# Reading a nanobody's interface with FliS

The starting design is a 114-residue nanobody set against the flagellar protein FliS from Cellvibrionaceae. Every structure and effect described here comes from a model, and none has been checked by experiment.

Target sequence: MGVQQTQAAVSMAKAGDDISPHQVISLLLEGALERIHQAKRSLENSDQENFDLLVLKTIGILNGLRASLNFEQGGEIATNLDALYDYVAAQLQTAPDEDKLVEASALLSQVKSGWDGIAPSAN

Starting nanobody: QVQLVESGGGLVQAGGSLRLSCAASGSTLIPFVMGWYRQAPGKQRELVAAITTRGITLYADSVKGRFTLSRDNAKNTVYLQMNSLKPEDTAVYYCNVDIVFEYWGQGTQVTVSS

Folding the sequences together gives this model.
């Protein structure tokens, strides 16, 4: 379902459309959530290799989200987001299981909902 | 636009070694995950190894202990050192990077003769 839409978005972006910083963060949050969902399915299917890969990719995206934070402008909000991303990454690095994936999904969904609700007209 | 430049493939005798490299360019963002997949004739493409910006690695069971993945974040380049090569390692090896989107290299042939 999302694979076809993601490929279309990539094609449009490669055709010269710039992706705003706000959209980059929204896409990274979406990407992390999708990989968590797929990791839960891999766990249900006893596909350990794919599970490990999806967890690794999720941690990679969290590292990218942390690297994108603007502490100068964001103040306490940026600090709280950094701590949240660090917490989720640490949970997924240490014996990840379904409960940790469910928690990670819930936390990141809340961040994405708040992020997507911000008007992106200013840089 | 993102470009991947792969190198290091070729023909090698069983027991030998090869080193693959893949450099990503054209993006201001550092790739969050870089790695290698391979596809042998008649088989599905499979993960070989992947690495994060902080050096967290994952290897396929079939290559553990023989292959070592590393990356140079300043050059956005990933290296796969392949030792103790077997004929079963013969495949096209594809560089794969995750930035905002996933990108694939054109592939480089590795052939291990007995």
């Amino acid at each position: 379902m999302g694979v076809q839409q993601t490929q279309a978005a990539v094609s449009m972006a490669k055709a010269g459309d710039d992706i705003s910083p706000h959209q980059v963060i929204s896409l990274l949050l979406e990407g992390a959530l999708e990989r968590i969902h797929q990791a839960k399915r891999s766990l249900e299917n006893s596909d350990q290799e794919n599970f490990d890969l999806l967890v690794l990719k999720t941690i990679g995206i969290l590292n990218g989200l942390r690297a994108s934070l603007n502490f100068e402008q964001g103040g306490e909000i940026a600090t709280n987001l950094d701590a949240l991303y660090d917490y989720v990454a640490a949970q997924l690095q240490t014996a990840p299981d379904e409960d940790k994936l469910v928690e990670a999904s819930a936390l990141l969904s809340q961040v994405k909902s708040g992020w997507d609700g911000i008007a992106p007209s200013a840089n | 636009q993102v470009q991947l430049v792969e190198s290091g493939g070729g023909l090698v005798q069983a027991g030998g070694s090869l080193r693959l490299s893949c450099a990503a360019s054209g993006s201001t963002l550092i790739p969050f995950v870089m790695g290698w997949y391979r596809q042998a004739p008649g088989k599905q493409r499979e993960l070989v190894a992947a690495i994060t910006t902080r050096g967290i690695t994952l290897y396929a069971d079939s290559v553990k202990g023989r292959f070592t993945l590393s990356r140079d974040n300043a050059k956005n380049t990933v290296y796969l050192q392949m030792n103790s090569l077997k004929p079963e390692d013969t495949a096209v090896y594809y560089c794969n990077v995750d930035i905002v989107f996933e990108y694939w290299g054109q592939g480089t042939q590795v052939t291990v003769s007995s």

Residues are numbered sequentially along each chain, without an antibody numbering scheme.

The nanobody lies mostly across helices. Its CDR1 residues Phe32 and Val33 rest on the target surface around Leu28, Lys57 and Gly60, while CDR2 and framework Leu47 cover target Leu53 and Leu56. From CDR3, Asp98 and Glu102 form salt bridges, and Val100 and Phe101 reach target Leu27, Ala13 and Ile19.

## F32Y

Binder Phe32 lies against target Leu28, Gly60 and Gly64. What does adding a hydroxyl to its ring do?

Predicted binding is much stronger, and this mutant becomes the current lead. The nanobody shifts, with Tyr32 meeting target Leu28, Gly60 and Ile61, and binder Val33 gaining target Leu56. The benefit may come from this reseating, since no hydrogen bond to the hydroxyl appears.

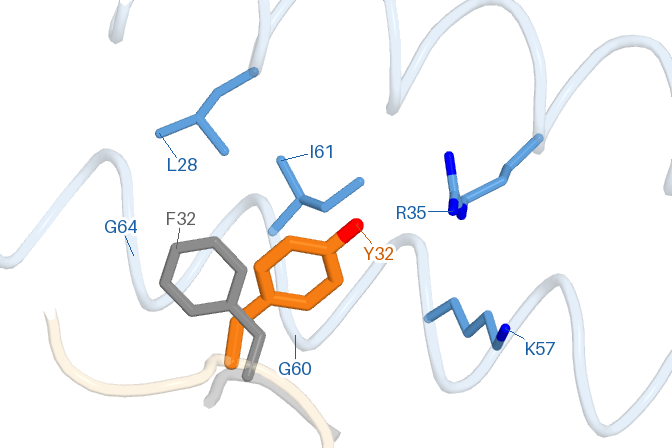
F32Y near target Leu28, Gly60 and Ile61, with the old side chain gray, the new one orange and target residues blue. These views use one predicted model apiece and draw its polar contacts as dashes; the text goes by what most predictions agree on, which may be fewer bonds.

## V33P and V100T

Binder Val33 contacts target Leu56 and Lys57, and binder Val100 contacts target Leu27. Can proline and threonine stand in for them?

The pair is predicted to be severely damaging, and no reliable complex emerges. Proline restricts the backbone and threonine brings polarity to a greasy contact, so either could be responsible.

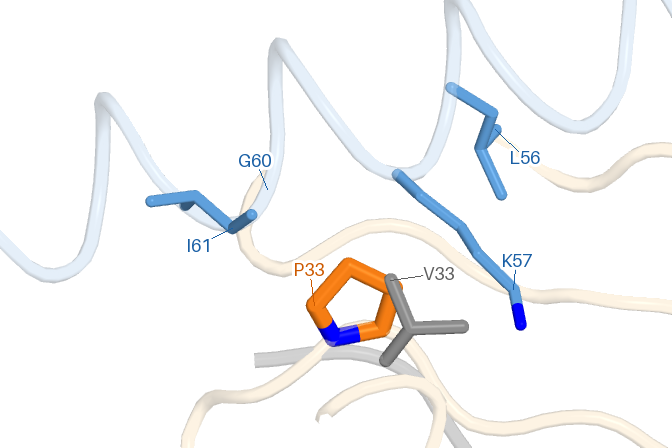
V33P, overlaid on the earlier pose, near target Leu56 and Lys57.

## L58A and F101Y

Binder Leu58 sits on target Asp52 and Leu53, and binder Phe101 on target Ala13 and Ile19. What follows from trimming one and adding a hydroxyl to the other?

Binding is predicted to be far weaker. Ala58 only grazes target Leu56, and Tyr101 only grazes target Leu27. New hydrogen bonds elsewhere, to target Asp17 and Glu49, apparently cannot offset the lost packing.

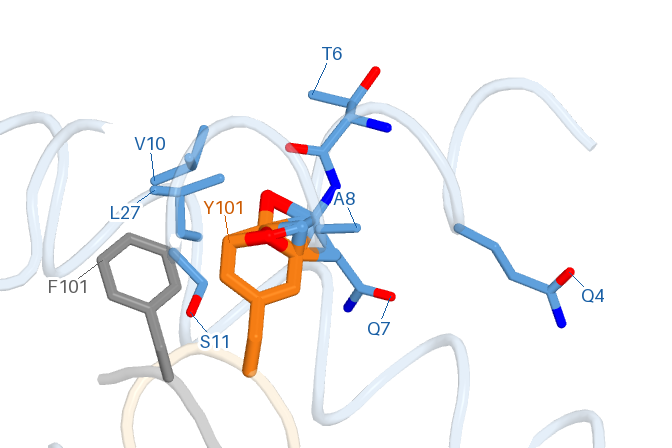
F101Y with target Leu27 and nearby residues including Gln7 and Val10.

## Y32P

The current lead's Tyr32 spans target Leu28, Gly60 and Ile61. How does proline fare there?

Predicted binding falls sharply. Pro32 keeps only target Gly60, and binder Val33 loses target Leu56. With its neighbors unchanged, the smaller ring probably leaves too much surface uncovered.

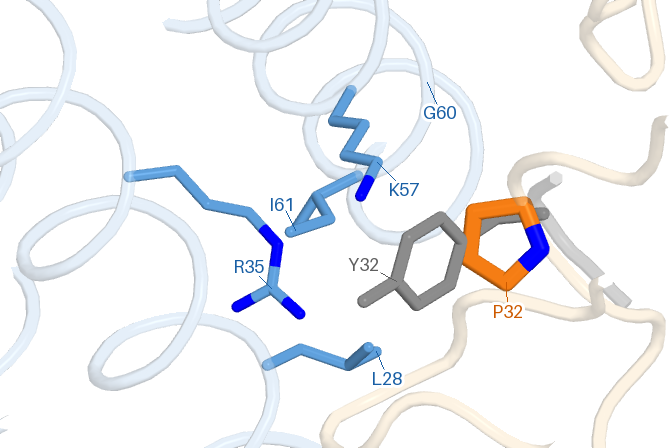
Y32P near target Leu28, Gly60 and Ile61.

## I51E

Binder Ile51 just brushes target Leu56. Does a charge at this position matter?

The replacement is predicted to be damaging. Glu51 finds no lasting partner, and binder Ile56 loses target Leu56. Position 51 usually faces a nanobody's core, so a charge may unsettle CDR2.

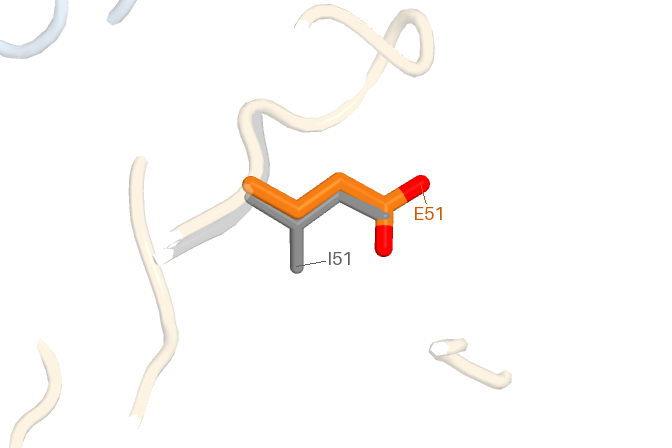
I51E, with no target residue near enough to draw.

## R54S, D98E and E102G

Binder Arg54 rests on target Asn63, near the like-charged target Arg66. Binder Asp98 and Glu102 both pair with target Lys57. What happens when all three change?

Predicted binding is weaker. Glu98 bridges target Arg35 and Lys57, but Ser54 hardly reaches target Asn63 and Gly102 has no steady contact. Those losses may outweigh the added bridge.

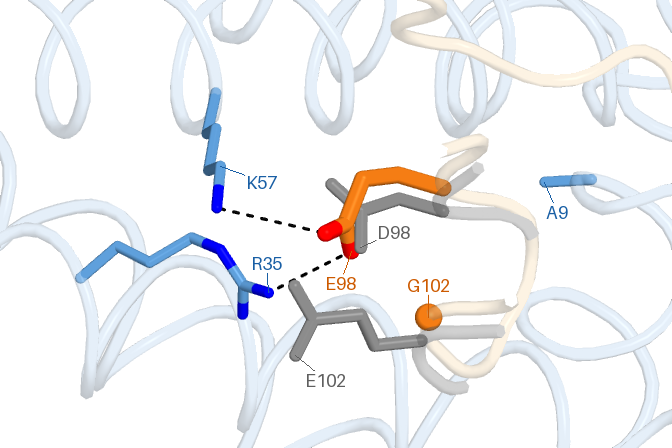
D98E and E102G near target Arg35 and Lys57.

## T53E, D98E and E102Y

Binder Thr53 skims target Asn63, while binder Asp98 and Glu102 share target Lys57. How does this rearrangement of acids fare?

The model predicts much weaker binding. Glu53 stays marginal, Glu98 bridges target Arg35 and Lys57, and Tyr102 makes no lasting contact. Losing the acid at 102 is a plausible cause, though this mutant and the previous one also share D98E.

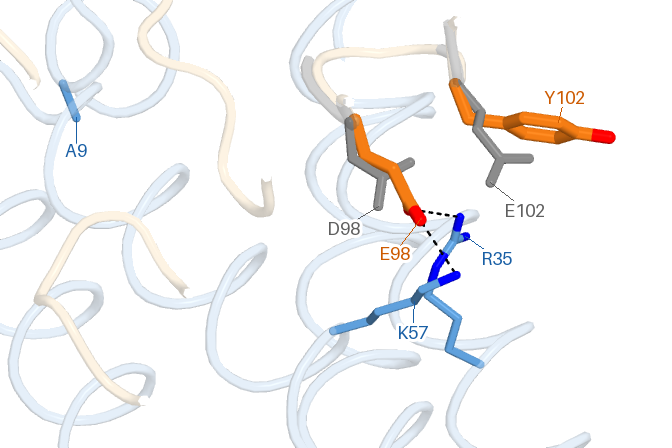
D98E and E102Y near target Arg35 and Lys57.

## V33D and T53L

Binder Val33 lies on target Leu56 and Lys57, and binder Thr53 at the edge of target Asn63. Will an acid near the lysine and a leucine at the rim suit this surface?

Together they are predicted to be highly damaging, leaving no trustworthy pose. Burying aspartate beside target Leu56 could cost more than a salt bridge repays, but T53L may contribute too.

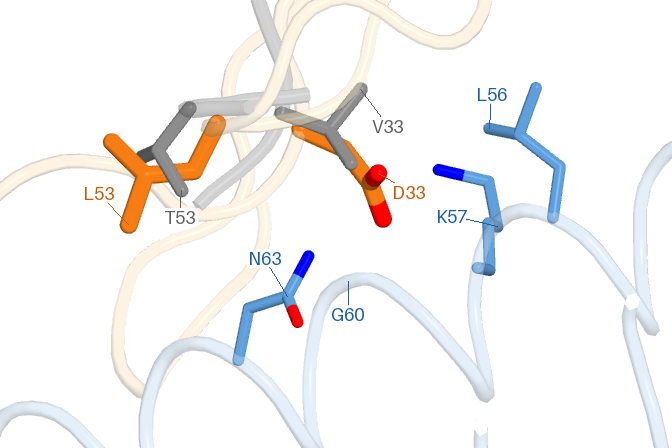
V33D and T53L near target Leu56, Lys57 and Asn63.

## L58P

Binder Leu58 covers target Asp52 and Leu53. Can proline do the same job?

Predicted binding is far weaker, and the model cannot place the nanobody with confidence. Proline likely both removes leucine's reach and distorts the strand that carries it.

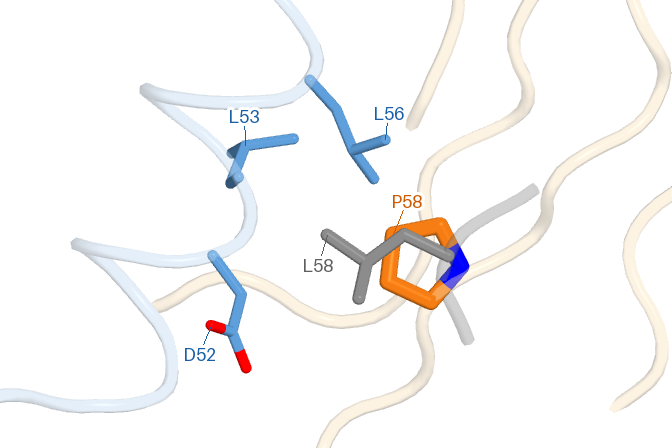
L58P near target Asp52, Leu53 and Leu56.

## G26K

Binder Gly26 makes glancing contact with target Asp17. Could a lysine pair with that acid?

The replacement weakens predicted binding. Lys26 holds no steady contact, although binder Val100 gains target Met12. The contacts explain little here, but CDR1 may need glycine's flexibility.

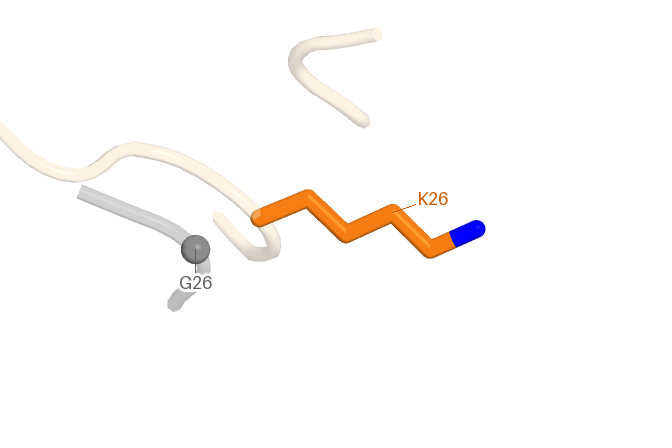
G26K, with no target residue within drawing range.

## R54Q, N96F and Y103W

Binder Arg54 leans on target Asn63, binder Asn96 grazes target Lys57, and binder Tyr103 has no regular partner. What do a neutral amide and two bulkier side chains bring?

Binding is predicted to be weaker. The pose moves, Gln54 hydrogen-bonds to target Asn63, Trp103 meets target Ala9, and Phe96 remains peripheral. Despite further new contacts, binder Asp98 loses its bridge to target Lys57. The displacement may matter, but no single replacement can be blamed.

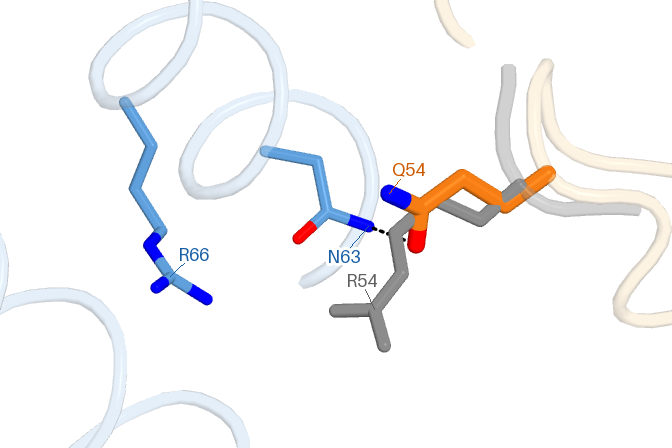
R54Q near target Asn63 and Arg66.

## A50W

Binder Ala50 lightly touches target Leu53 and Leu56. Is there room for tryptophan?

This replacement is predicted to be very damaging, with no credible pose. The light contact probably marks a narrow gap that an indole overfills.

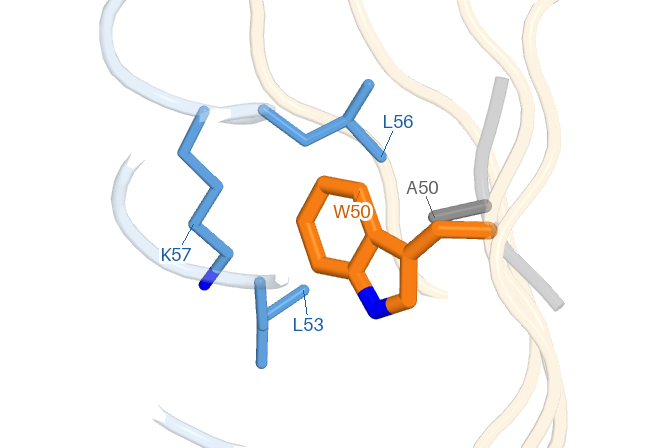
A50W near target Leu53, Leu56 and Lys57.

## Y32F, L58K and F101R

Binder Tyr32 contacts target Leu28, Gly60 and Ile61, binder Leu58 contacts target Asp52 and Leu53, and binder Phe101 contacts target Ala13 and Ile19. What comes of restoring phenylalanine and adding two positive charges?

Predicted binding drops steeply, and no dependable complex forms. The reversion undoes the earlier gain, and the charges probably suit these largely nonpolar contacts poorly.

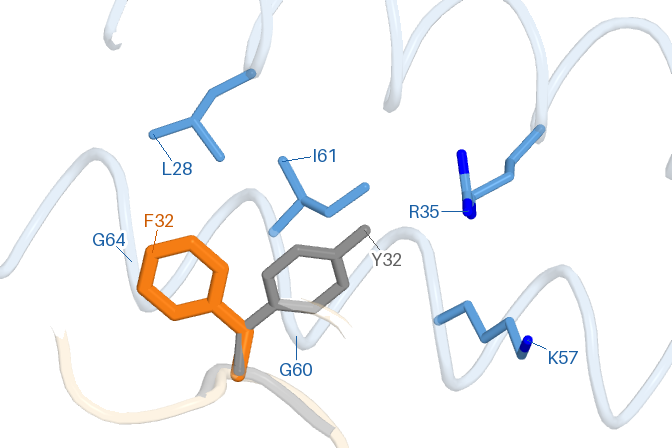
Y32F near target Leu28, Gly60 and Ile61.

## Y32P, T52I and R54N

Binder Tyr32 still covers target Leu28, Gly60 and Ile61, binder Thr52 touches target Leu56, and binder Arg54 sits by target Asn63 and Arg66. What happens when proline returns alongside two CDR2 replacements?

The combination is predicted to be advantageous, and all three pass into the current lead. In a shifted pose, Pro32 meets target Gly60 and Ile61, Ile52 spreads over target Leu56, Ile59 and Gly60, and binder Leu29 takes up target Leu28. Asn54 barely reaches target Asn63 but removes the like-charge pairing.

Because Y32P alone was predicted to be very damaging, its effect evidently depends on context. The larger hydrophobic side chain at 52 may compensate, though its share cannot be separated from that of R54N.

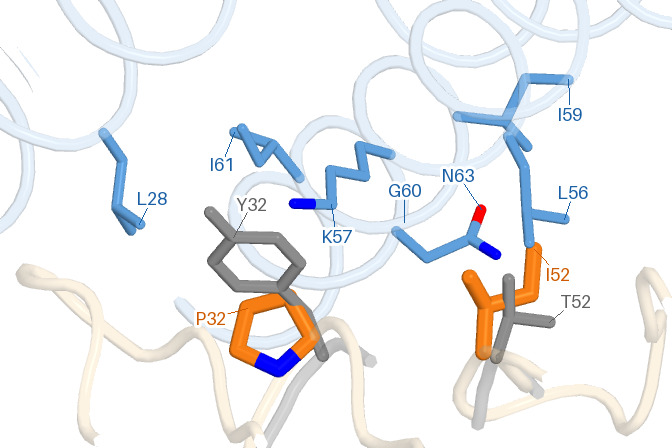
Y32P and T52I near target Leu56, Ile59, Gly60 and Ile61.

## T53S and D98L

Binder Thr53 skims target Asn63, and in the current lead Asp98 bridges target Arg35 and Lys57. What is the effect of shortening the threonine and trading the acid for leucine?

Predicted binding is stronger, and both replacements join the current lead. Ser53 remains marginal, while Leu98 nestles against target Arg35 and Ile61. Binder Glu102 now bridges target Arg35, so the interface seems to gain nonpolar packing while keeping a partner for that charge.

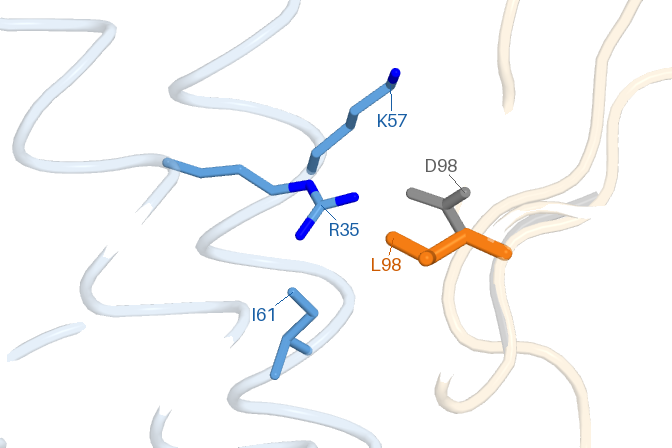
D98L near target Arg35, Lys57 and Ile61.

## S53T

Binder Ser53 only just reaches target Asn63. Does restoring threonine's methyl group matter?

The replacement is predicted to be tolerated, with essentially no change, and the current lead keeps serine. Thr53 is equally peripheral, although binder Leu98 gains contact with target Lys57. This points to D98L as the source of the preceding gain.

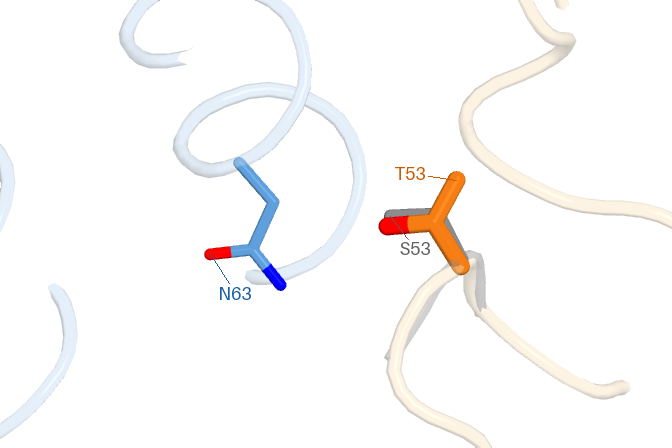
S53T beside target Asn63.

## The final design

The best design overall carries F32P, T52I, T53S, R54N and D98L relative to the start. Its predicted binding is much stronger, and its interface is modelled with confidence.

Final nanobody: QVQLVESGGGLVQAGGSLRLSCAASGSTLIPPVMGWYRQAPGKQRELVAAIISNGITLYADSVKGRFTLSRDNAKNTVYLQMNSLKPEDTAVYYCNVLIVFEYWGQGTQVTVSS

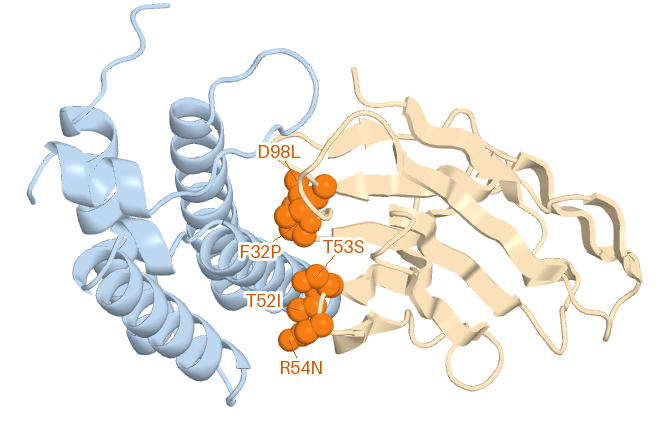
The final complex, with the target pale blue, the binder pale orange and the side chains that differ from the start as orange spheres.

## What FliS wants from a binder

The predictions favor close nonpolar packing on the target helices. Binder Leu47 and Leu58 cover target Leu53, Ile52 and Ile56 cover target Leu56, and Val33 lies along target Lys57. Around target Gly60 and Ile61, position 32 does well as tyrosine, or as proline when accompanied by Ile52 and Asn54.

In CDR3, the predictions favor leucine at 98 in that setting, with Glu102 kept to pair with target Arg35 and Lys57. Hydrophobic Ile99, Val100 and Phe101 cover target Ala15, Ile19, Val24, Leu27 and Leu28. Binder Gln1, Ser27 and Thr28 add hydrogen bonds to the target loop at Lys14 and Asp17, and position 53 accepts serine or threonine.

The predictions argue against tryptophan at binder position 50, glutamate at 51, lysine at 26, proline at 58, and proline at 32 without the CDR2 changes. Replacing Val33, Phe101 or Glu102 also looks risky, although each was changed only alongside other residues.